A binder for this site on the 2'-5' RNA ligase from Eubacteriales faced a problem of mixed chemistry. The surface combined a β-strand with neighboring loops and helices, placing nonpolar side chains among charged and polar groups. Covering such a surface means replacing the hydrogen bonds that those groups would otherwise make with water.

Target sequence: MGNDIKRCIMIFPEFQNINTINEIRETYDPFVNNVSPHITLVFPFESKIKEYQLRNWMNEALKGVKPFNVELEGIIKISSDSSLYLCLEVKKGKEEIREIHSRLYYGILKAYKPQWLSQVEFIPHMTIGKFSSEEELNIAYKKIGNMKEKFFSKVDKISAEIVVKNDRSIREIEINLQE

Starting binder sequence: MKYTKEEVKKLVLERVRRLVGDVDESDVDIKVYEADEDGDGYVYYPISVKLKDGSFRLQGMSIPK

Structure prediction before any mutation:
């Protein structure tokens, strides 16, 4: 295949209560069956980068990064251009995620950093819904926006995913963070 | 120029109010950054919107020329 490959890099937290998230996603997330609950570190990009090149870069960028705890709590609205989302906010582990995000966007991935990230803050989050209108977003937020459930996980893996036809995500690379 | 940064802030605030209801301007932090001219009939503005209570964020908006 001589064409570009679409990829993203993510954290897949392993919450004991992950079913709460998936039940919400069954109602509000059109991608519930395409990708597991995740926190995006490197946004989707198309490139000719080979798997071994990306693996080597991820190992270099993540050198010295140790496992860390995350806590998600609270549903927030995030709008990006025409896109409308409900997301869980990262309350603990935010700075660790920002550091990893920053490290990954150097080297061979520097050229793929969206220009808006040079001006607008990266917000660690987990998408739980996507909406086609402001009205639908607001109706959903009125129903679930006061959820107080907390989601705890230790993050010890960083994953690169290939995005194939039908926007399905397939794991390509998994880097274990070392103590 | 069809829109100044102040005019863009007004359009952003109108969209914020559609998404979160009436809010005082003092409860919304709006920063408009340098535009990217791209695509037919639209100009993209990188924008940072934060509500005081943390319940809403907006990152960028395309505005018709």
């Amino acid at each position: 295949m001589g064409n570009d490959i679409k990829r993203c890099i993510m954290i897949f937290p392993e919450f004991q209560n992950i079913n709460t998230i998936n039940e919400i996603r069954e109602t509000y997330d059109p991608f519930v069956n395409n990708v597991s609950p995740h926190i995006t570190l490197v946004f989707p990009f198309e490139s000719k980068i080979k798997e071994y090149q990306l693996r080597n870069w991820m190992n270099e960028a993540l050198k010295g990064v140790k496992p860390f705890n995350v806590e998600l709590e609270g549903i927030i609205k995030i709008s990006s251009d025409s896109s409308l989302y409900l997301c869980l906010e990262v309350k603990k582990g935010k700075e660790e995620i920002r550091e990893i995000h920053s490290r990954l966007y150097y080297g061979i991935l520097k050229a793929y950093k969206p220009q808006w990230l040079s001006q607008v803050e990266f917000i660690p989050h987990m998408t739980i819904g996507k909406f086609s209108s402001e009205e639908e977003l607001n109706i959903a937020y009125k129903k679930i926006g006061n959820m107080k459930e907390k989601f705890f996980s230790k993050v010890d893996k960083i994953s690169a995913e290939i995005v194939v036809k039908n926007d399905r995500s397939i794991r390509e690379i998994e880097i274990n963070l070392q103590e | 120029m069809k829109y100044t940064k102040e005019e863009v802030k007004k359009l952003v605030l109108e969209r914020v109010r559609r998404l979160v209801g009436d809010v005082d301007e003092s409860d919304v932090d709006i920063k408009v950054y340098e535009a990217d001219e791209d695509g037919d009939g639209y100009v993209y503005y990188p924008i940072s919107v934060k509500l005081k209570d943390g319940s809403f964020r907006l990152q960028g908006m395309s505005i018709p020329k």

The binder had 65 residues, and every higher residue number below belongs to the target. Initially, binder residues between 55 and 60 paired with the backbone of target K77, S79 and D81, while the binder's first helix reached E134 and N138. All structures, and the effect of every substitution, were computed predictions rather than measurements.

## Candidate 1: positions 57 and 58

The substitutions R57→V and L58→T, in the binder's fourth strand, made predicted binding far weaker. R57 had paired with the backbone of target K77 and S79 and rested against I123, while L58 lay against S79. The altered binder could not be placed reliably, so its contacts were unknown, and neither substitution could be blamed alone.

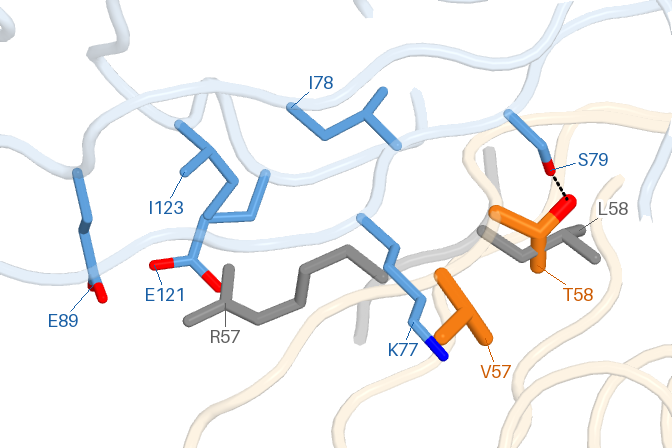
R57→V and L58→T near target K77, S79, E121 and I123, with old side chains in gray, new ones in orange and target residues in blue. The close-ups each come from a single predicted structure, whose polar contacts are dashed; only those that persist from model to model count as bonds in the text.

## Candidate 2: position 61

With M61→K, in the fifth strand, the candidate came out far behind the starting design in the prediction. M61 had only grazed target D81, and no dependable arrangement of the complex emerged with lysine. So marginal a contact did not explain the loss, although the methionine may have supported the binder's own fold.

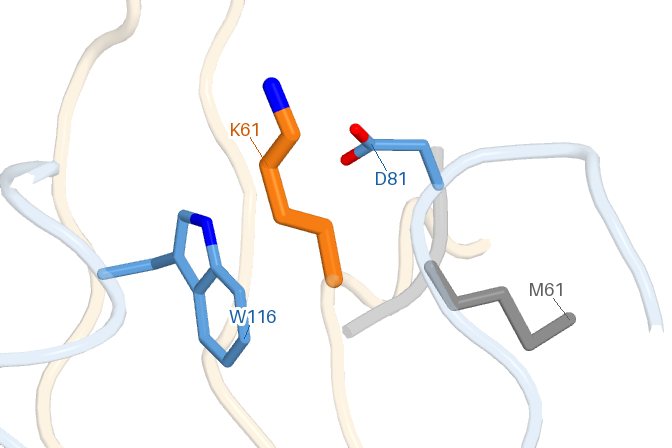
M61→K beside target D81 and W116.

## Candidate 3: position 48

S48→N, in the third strand, was predicted to stabilize the complex. Serine had made no consistent contact, whereas asparagine lay against target V120 and hydrogen-bonded to the backbone of E121. Binder R57 also gained a salt bridge to E121. The longer amide side chain probably spanned a gap that serine could not, and this candidate became the best design so far.

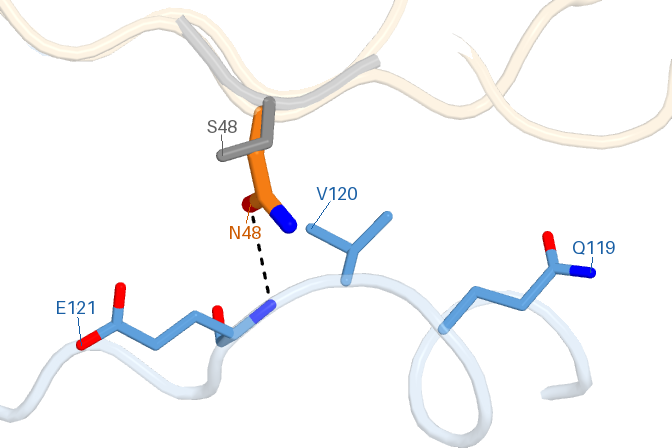
S48→N with target Q119, V120 and E121.

## Candidate 4: positions 34, 56 and 58

Combining E34→Q in a loop with F56→H and L58→R in the fourth strand weakened predicted binding. Position 34 lost its faint contact with target Q119, and the binder shifted. F56 and L58 had rested on K77 and S79, respectively. Now H56 paired with the backbone of both, while R58 paired with S79 and reached V120, E121 and I123.

New bonds formed elsewhere, including a salt bridge from binder K31 to E121, but R15 lost its bonds to S79, D81 and E134. The altered strand pairing apparently cost more than it returned.

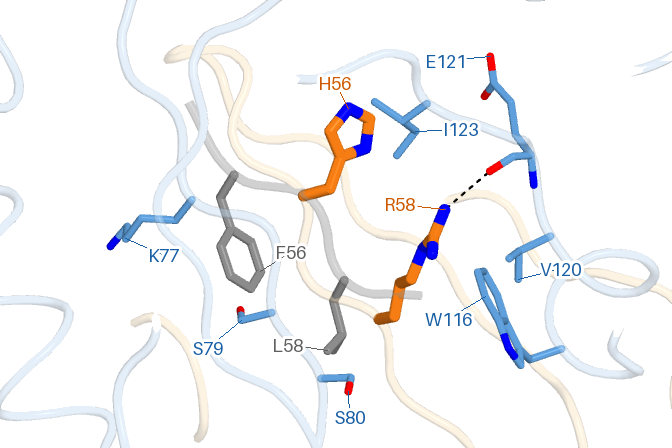
L58→R and F56→H among target K77, S79, V120, E121 and I123.

## Candidate 5: position 33

The loop substitution Y33→F left predicted binding essentially unchanged and was not kept. Tyrosine had touched target Q119 and V120, while phenylalanine retained only Q119. The hydroxyl group therefore seemed to contribute little.

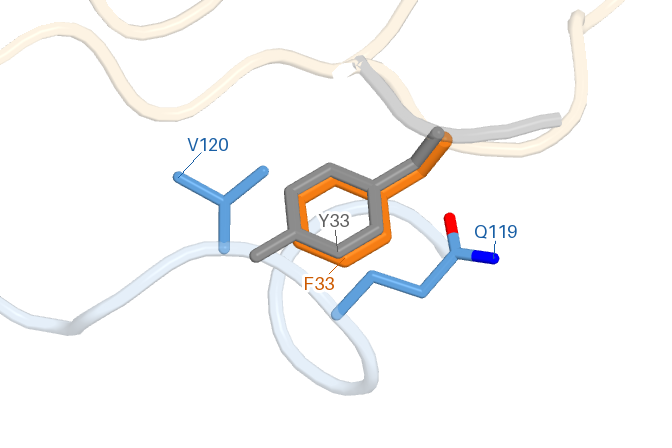
Y33→F next to target Q119 and V120.

## Candidate 6: positions 47 and 55

A candidate carrying I47→V in the third strand and S55→T in a loop came out ahead in the prediction, and both were kept. Valine skimmed target V120 as isoleucine had, and threonine preserved the backbone bond to K77. Nearby, binder N48 gained a hydrogen bond to the backbone of Q119. Threonine's preference for extended conformations may have helped, but the two effects could not be separated.

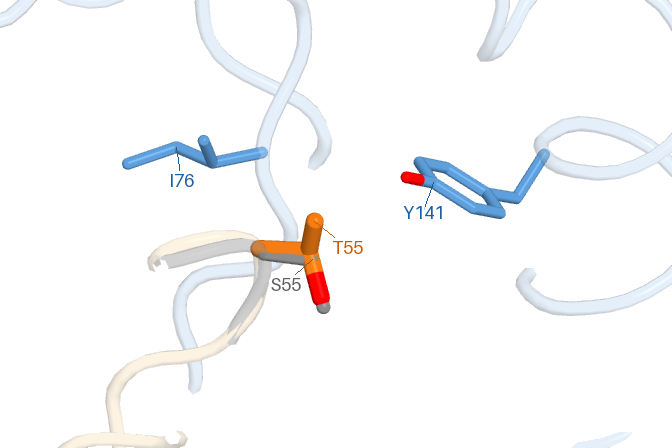
S55→T with target I76 and Y141.

## Candidate 7: position 57

R57→K was predicted to destabilize the complex relative to the best design so far. Lysine kept the backbone pairing and the contact with target I123, and also touched I76. However, the salt bridge to E121 disappeared, as did the bond from binder N48 to Q119. Positive charge alone seemed insufficient here, perhaps because arginine's longer, forked side chain reached the carboxylate more easily.

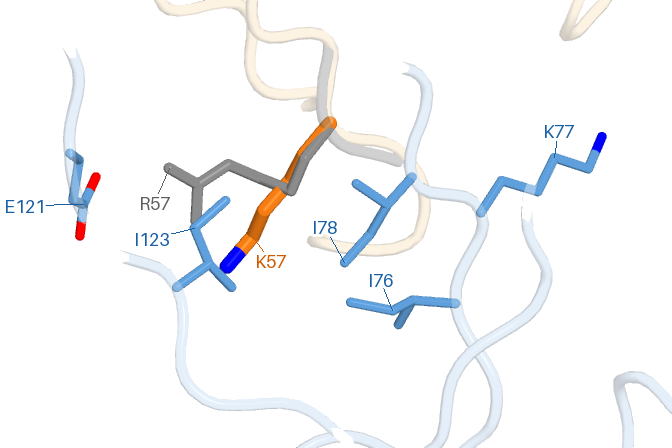
R57→K among target I76, K77, E121 and I123.

## Candidate 8: positions 15 and 58

With R15→K in the first helix and L58→I in the fourth strand, predicted binding was much weaker. R15 had linked target S79, the backbone of D81 and the carboxylate of E134, but lysine held only S79. Binder S62 also lost its backbone bond to D81. Isoleucine still lay against S79, though its branch near the backbone may have disturbed the strand's fit. Either substitution could have been responsible.

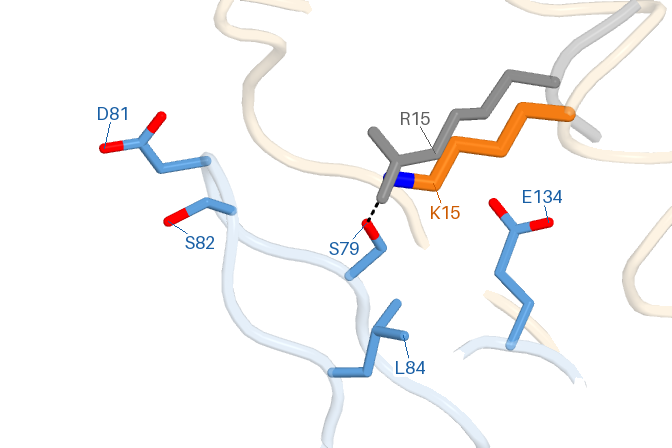
R15→K near target S79, D81 and E134.

## Candidate 9: positions 33, 36 and 47

Together, Y33→F, D36→I and V47→L strengthened predicted binding, and all were carried forward. In the second strand, D36 had scarcely reached target Q115, whereas isoleucine settled against it. F33 touched V120 as well as Q119, and L47 remained at the fringe of V120. Binder E34 and P46 gained contacts with Q119, while N48 lost its bond there.

Closer packing along this target helix was a plausible cause. Since Y33→F alone had been neutral, the gain probably involved the other substitutions.

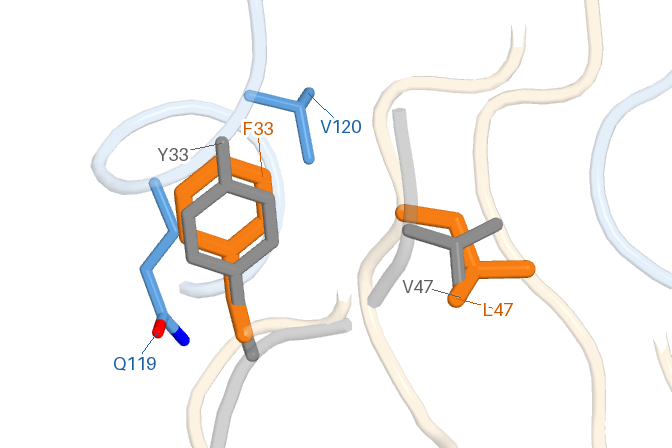
Y33→F and V47→L beside target Q119 and V120.

## Candidate 10: positions 15 and 20

R15→K and V20→N, both in the first helix, were predicted to stabilize the complex and entered the best design so far. K15 gave up the salt bridge to target E134 but kept hydrogen bonds to S79 and the backbone of D81. Where valine had only brushed K77, asparagine hydrogen-bonded to it. Binder R18 and L19 gained packing against E134 and L137, respectively, although L19 lost a bond to N138 and Y44 lost contact with D81.

An amide probably suited the polar surroundings of K77 better than valine did. The result also showed that lysine at position 15 was tolerable, which cast suspicion on L58→I in candidate 8 without isolating it.

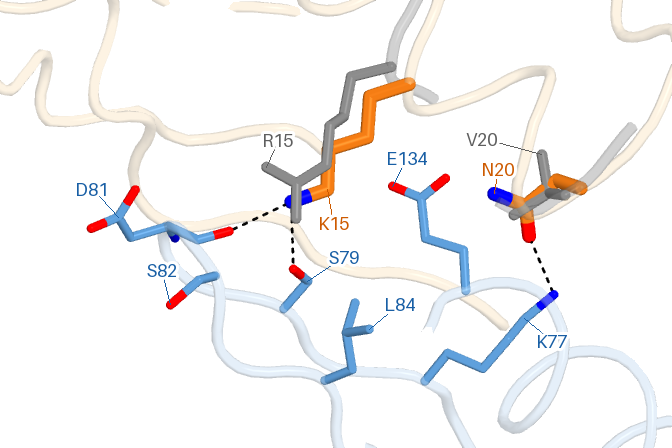
R15→K and V20→N with target K77, S79, D81 and E134.

## Candidate 11: positions 33 and 34

The loop substitutions F33→H and E34→V came out about level in the prediction and were not retained. Histidine kept the ring contact with target Q119 and added a hydrogen bond to its backbone, perhaps merely replacing a bond to water. Position 34 bonded to Q119 through its own backbone, which valine could do equally well.

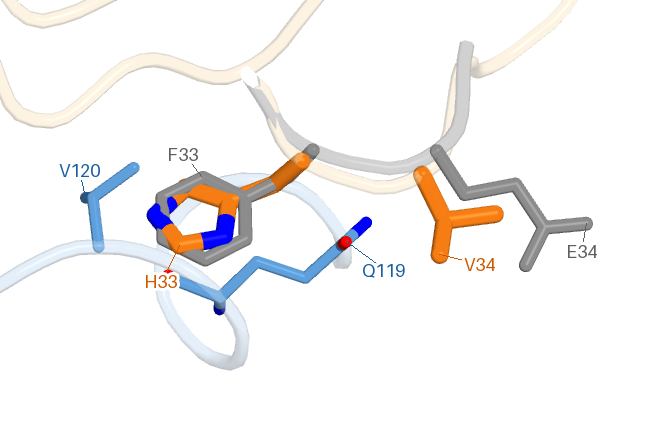
F33→H and E34→V near target Q119 and V120.

## Candidate 12: positions 33 and 57

Pairing F33→L with R57→Y made no appreciable difference to predicted binding, so neither was adopted. Leucine touched target V120 in addition to Q119. Tyrosine preserved the backbone pairing and lost the E121 salt bridge, but spread across I76 and I78 as well as I123. This broader nonpolar contact may have compensated for the missing charge pair.

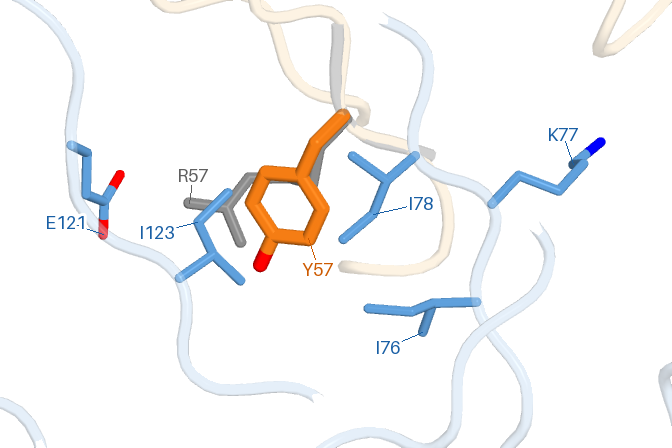
R57→Y among target I76, I78, E121 and I123.

## Candidate 13: positions 47 and 50

L47→K and K50→E, both in the third strand, put the candidate far behind in the prediction. K47 remained peripheral, skimming target Q119 and V120. At position 50, a lysine lightly touching E121 gave way to a negative charge close to that glutamate. Binder K15 also exchanged its bonds to S79 and D81 for a salt bridge to E134. Repulsion was a likely contributor, although losing the nonpolar side chain at 47 could also have mattered.

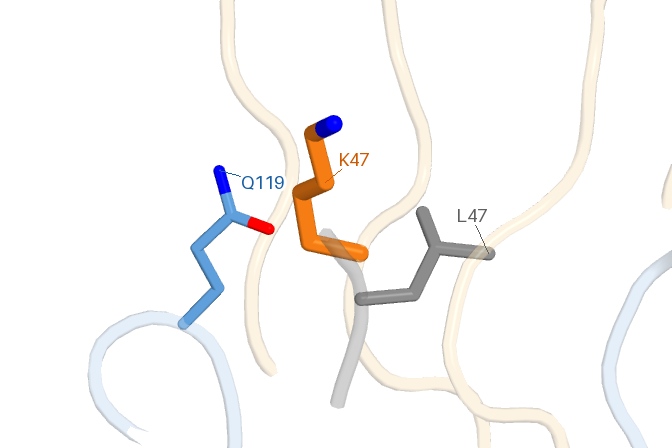
L47→K beside target Q119.

## Candidate 14: positions 33, 57 and 58

With F33→K, R57→K and L58→M, predicted binding stayed about the same, and the best design so far stood. K33 still lay against target Q119, and M58 against S79. K57 kept its backbone pairing but again lacked the E121 salt bridge. At D81, binder Y44 regained contact while K15 lost its bond. Because R57→K alone had been unfavorable, the accompanying or intervening substitutions may have offset it, though the contacts did not show how.

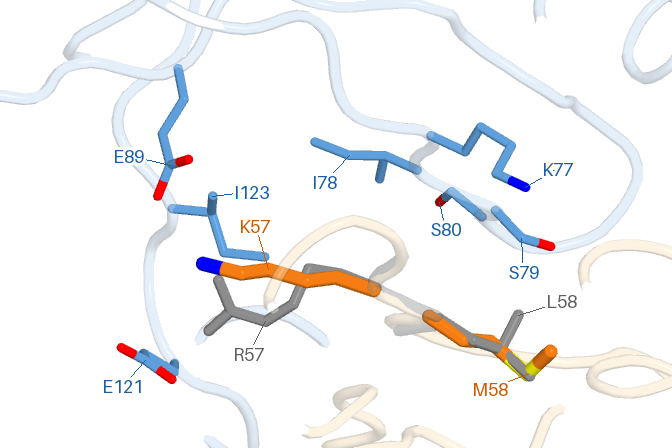
R57→K and L58→M with target K77, S79, E121 and I123.

## Candidate 15: position 57

R57→E weakened predicted binding. The backbone pairing and the contact with target I123 survived, and binder Y44 touched D81 again, but the salt bridge to E121 was lost. Glutamate presumably suited this position poorly because it offered neither arginine's complementary charge nor tyrosine's broad nonpolar face.

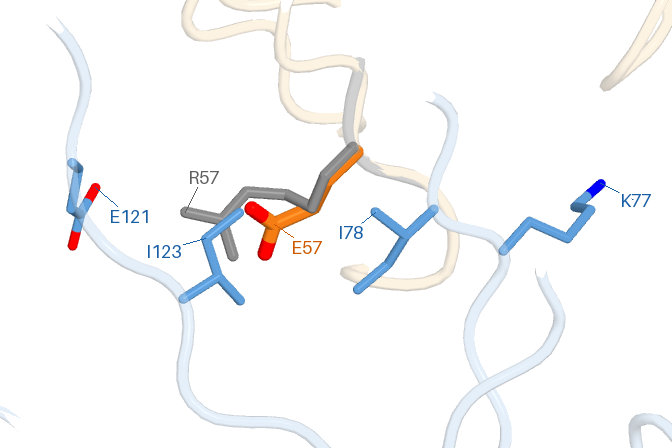
R57→E near target K77, I78, E121 and I123.

## The resulting design

Candidate 10 was the best overall and came out far ahead of the starting design in the prediction, with a confidently modelled interface. Relative to the start, it carried R15→K, V20→N, Y33→F, D36→I, I47→L, S48→N and S55→T.

Final binder sequence: MKYTKEEVKKLVLEKVRRLNGDVDESDVDIKVFEAIEDGDGYVYYPLNVKLKDGTFRLQGMSIPK

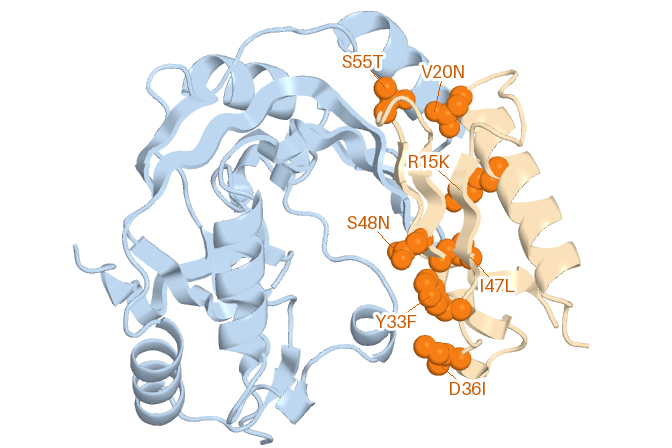
The whole final complex, with the target in pale blue, the binder in pale orange and side chains that differ from the start as orange spheres.

The predictions favored a binder whose residues 55, 57, 59 and 60 paired with the backbone of target K77, S79 and D81, supported by S62 at D81. Arginine suited position 57, between E121 and I123, and tyrosine was tolerated in one combination. Asparagine at 48, reaching V120 and E121, was the only gain traced to a single substitution.

In the first helix, the favored arrangement had a hydrogen-bond donor at 15 for S79 and D81, R18 and L19 against E134, and an amide at 20 for K77. Nonpolar residues at 36 and 47 and threonine at 55 belonged to favorable combinations, while position 33 accepted varied side chains against Q119.

The predictions disfavored lysine at 61 and, as lone substitutions, lysine or glutamate at 57. With less certainty, because other substitutions accompanied them, they also argued against a negative charge at 50 beside E121, lysine at 47, histidine at 56, valine at 57, and threonine, isoleucine or arginine at 58.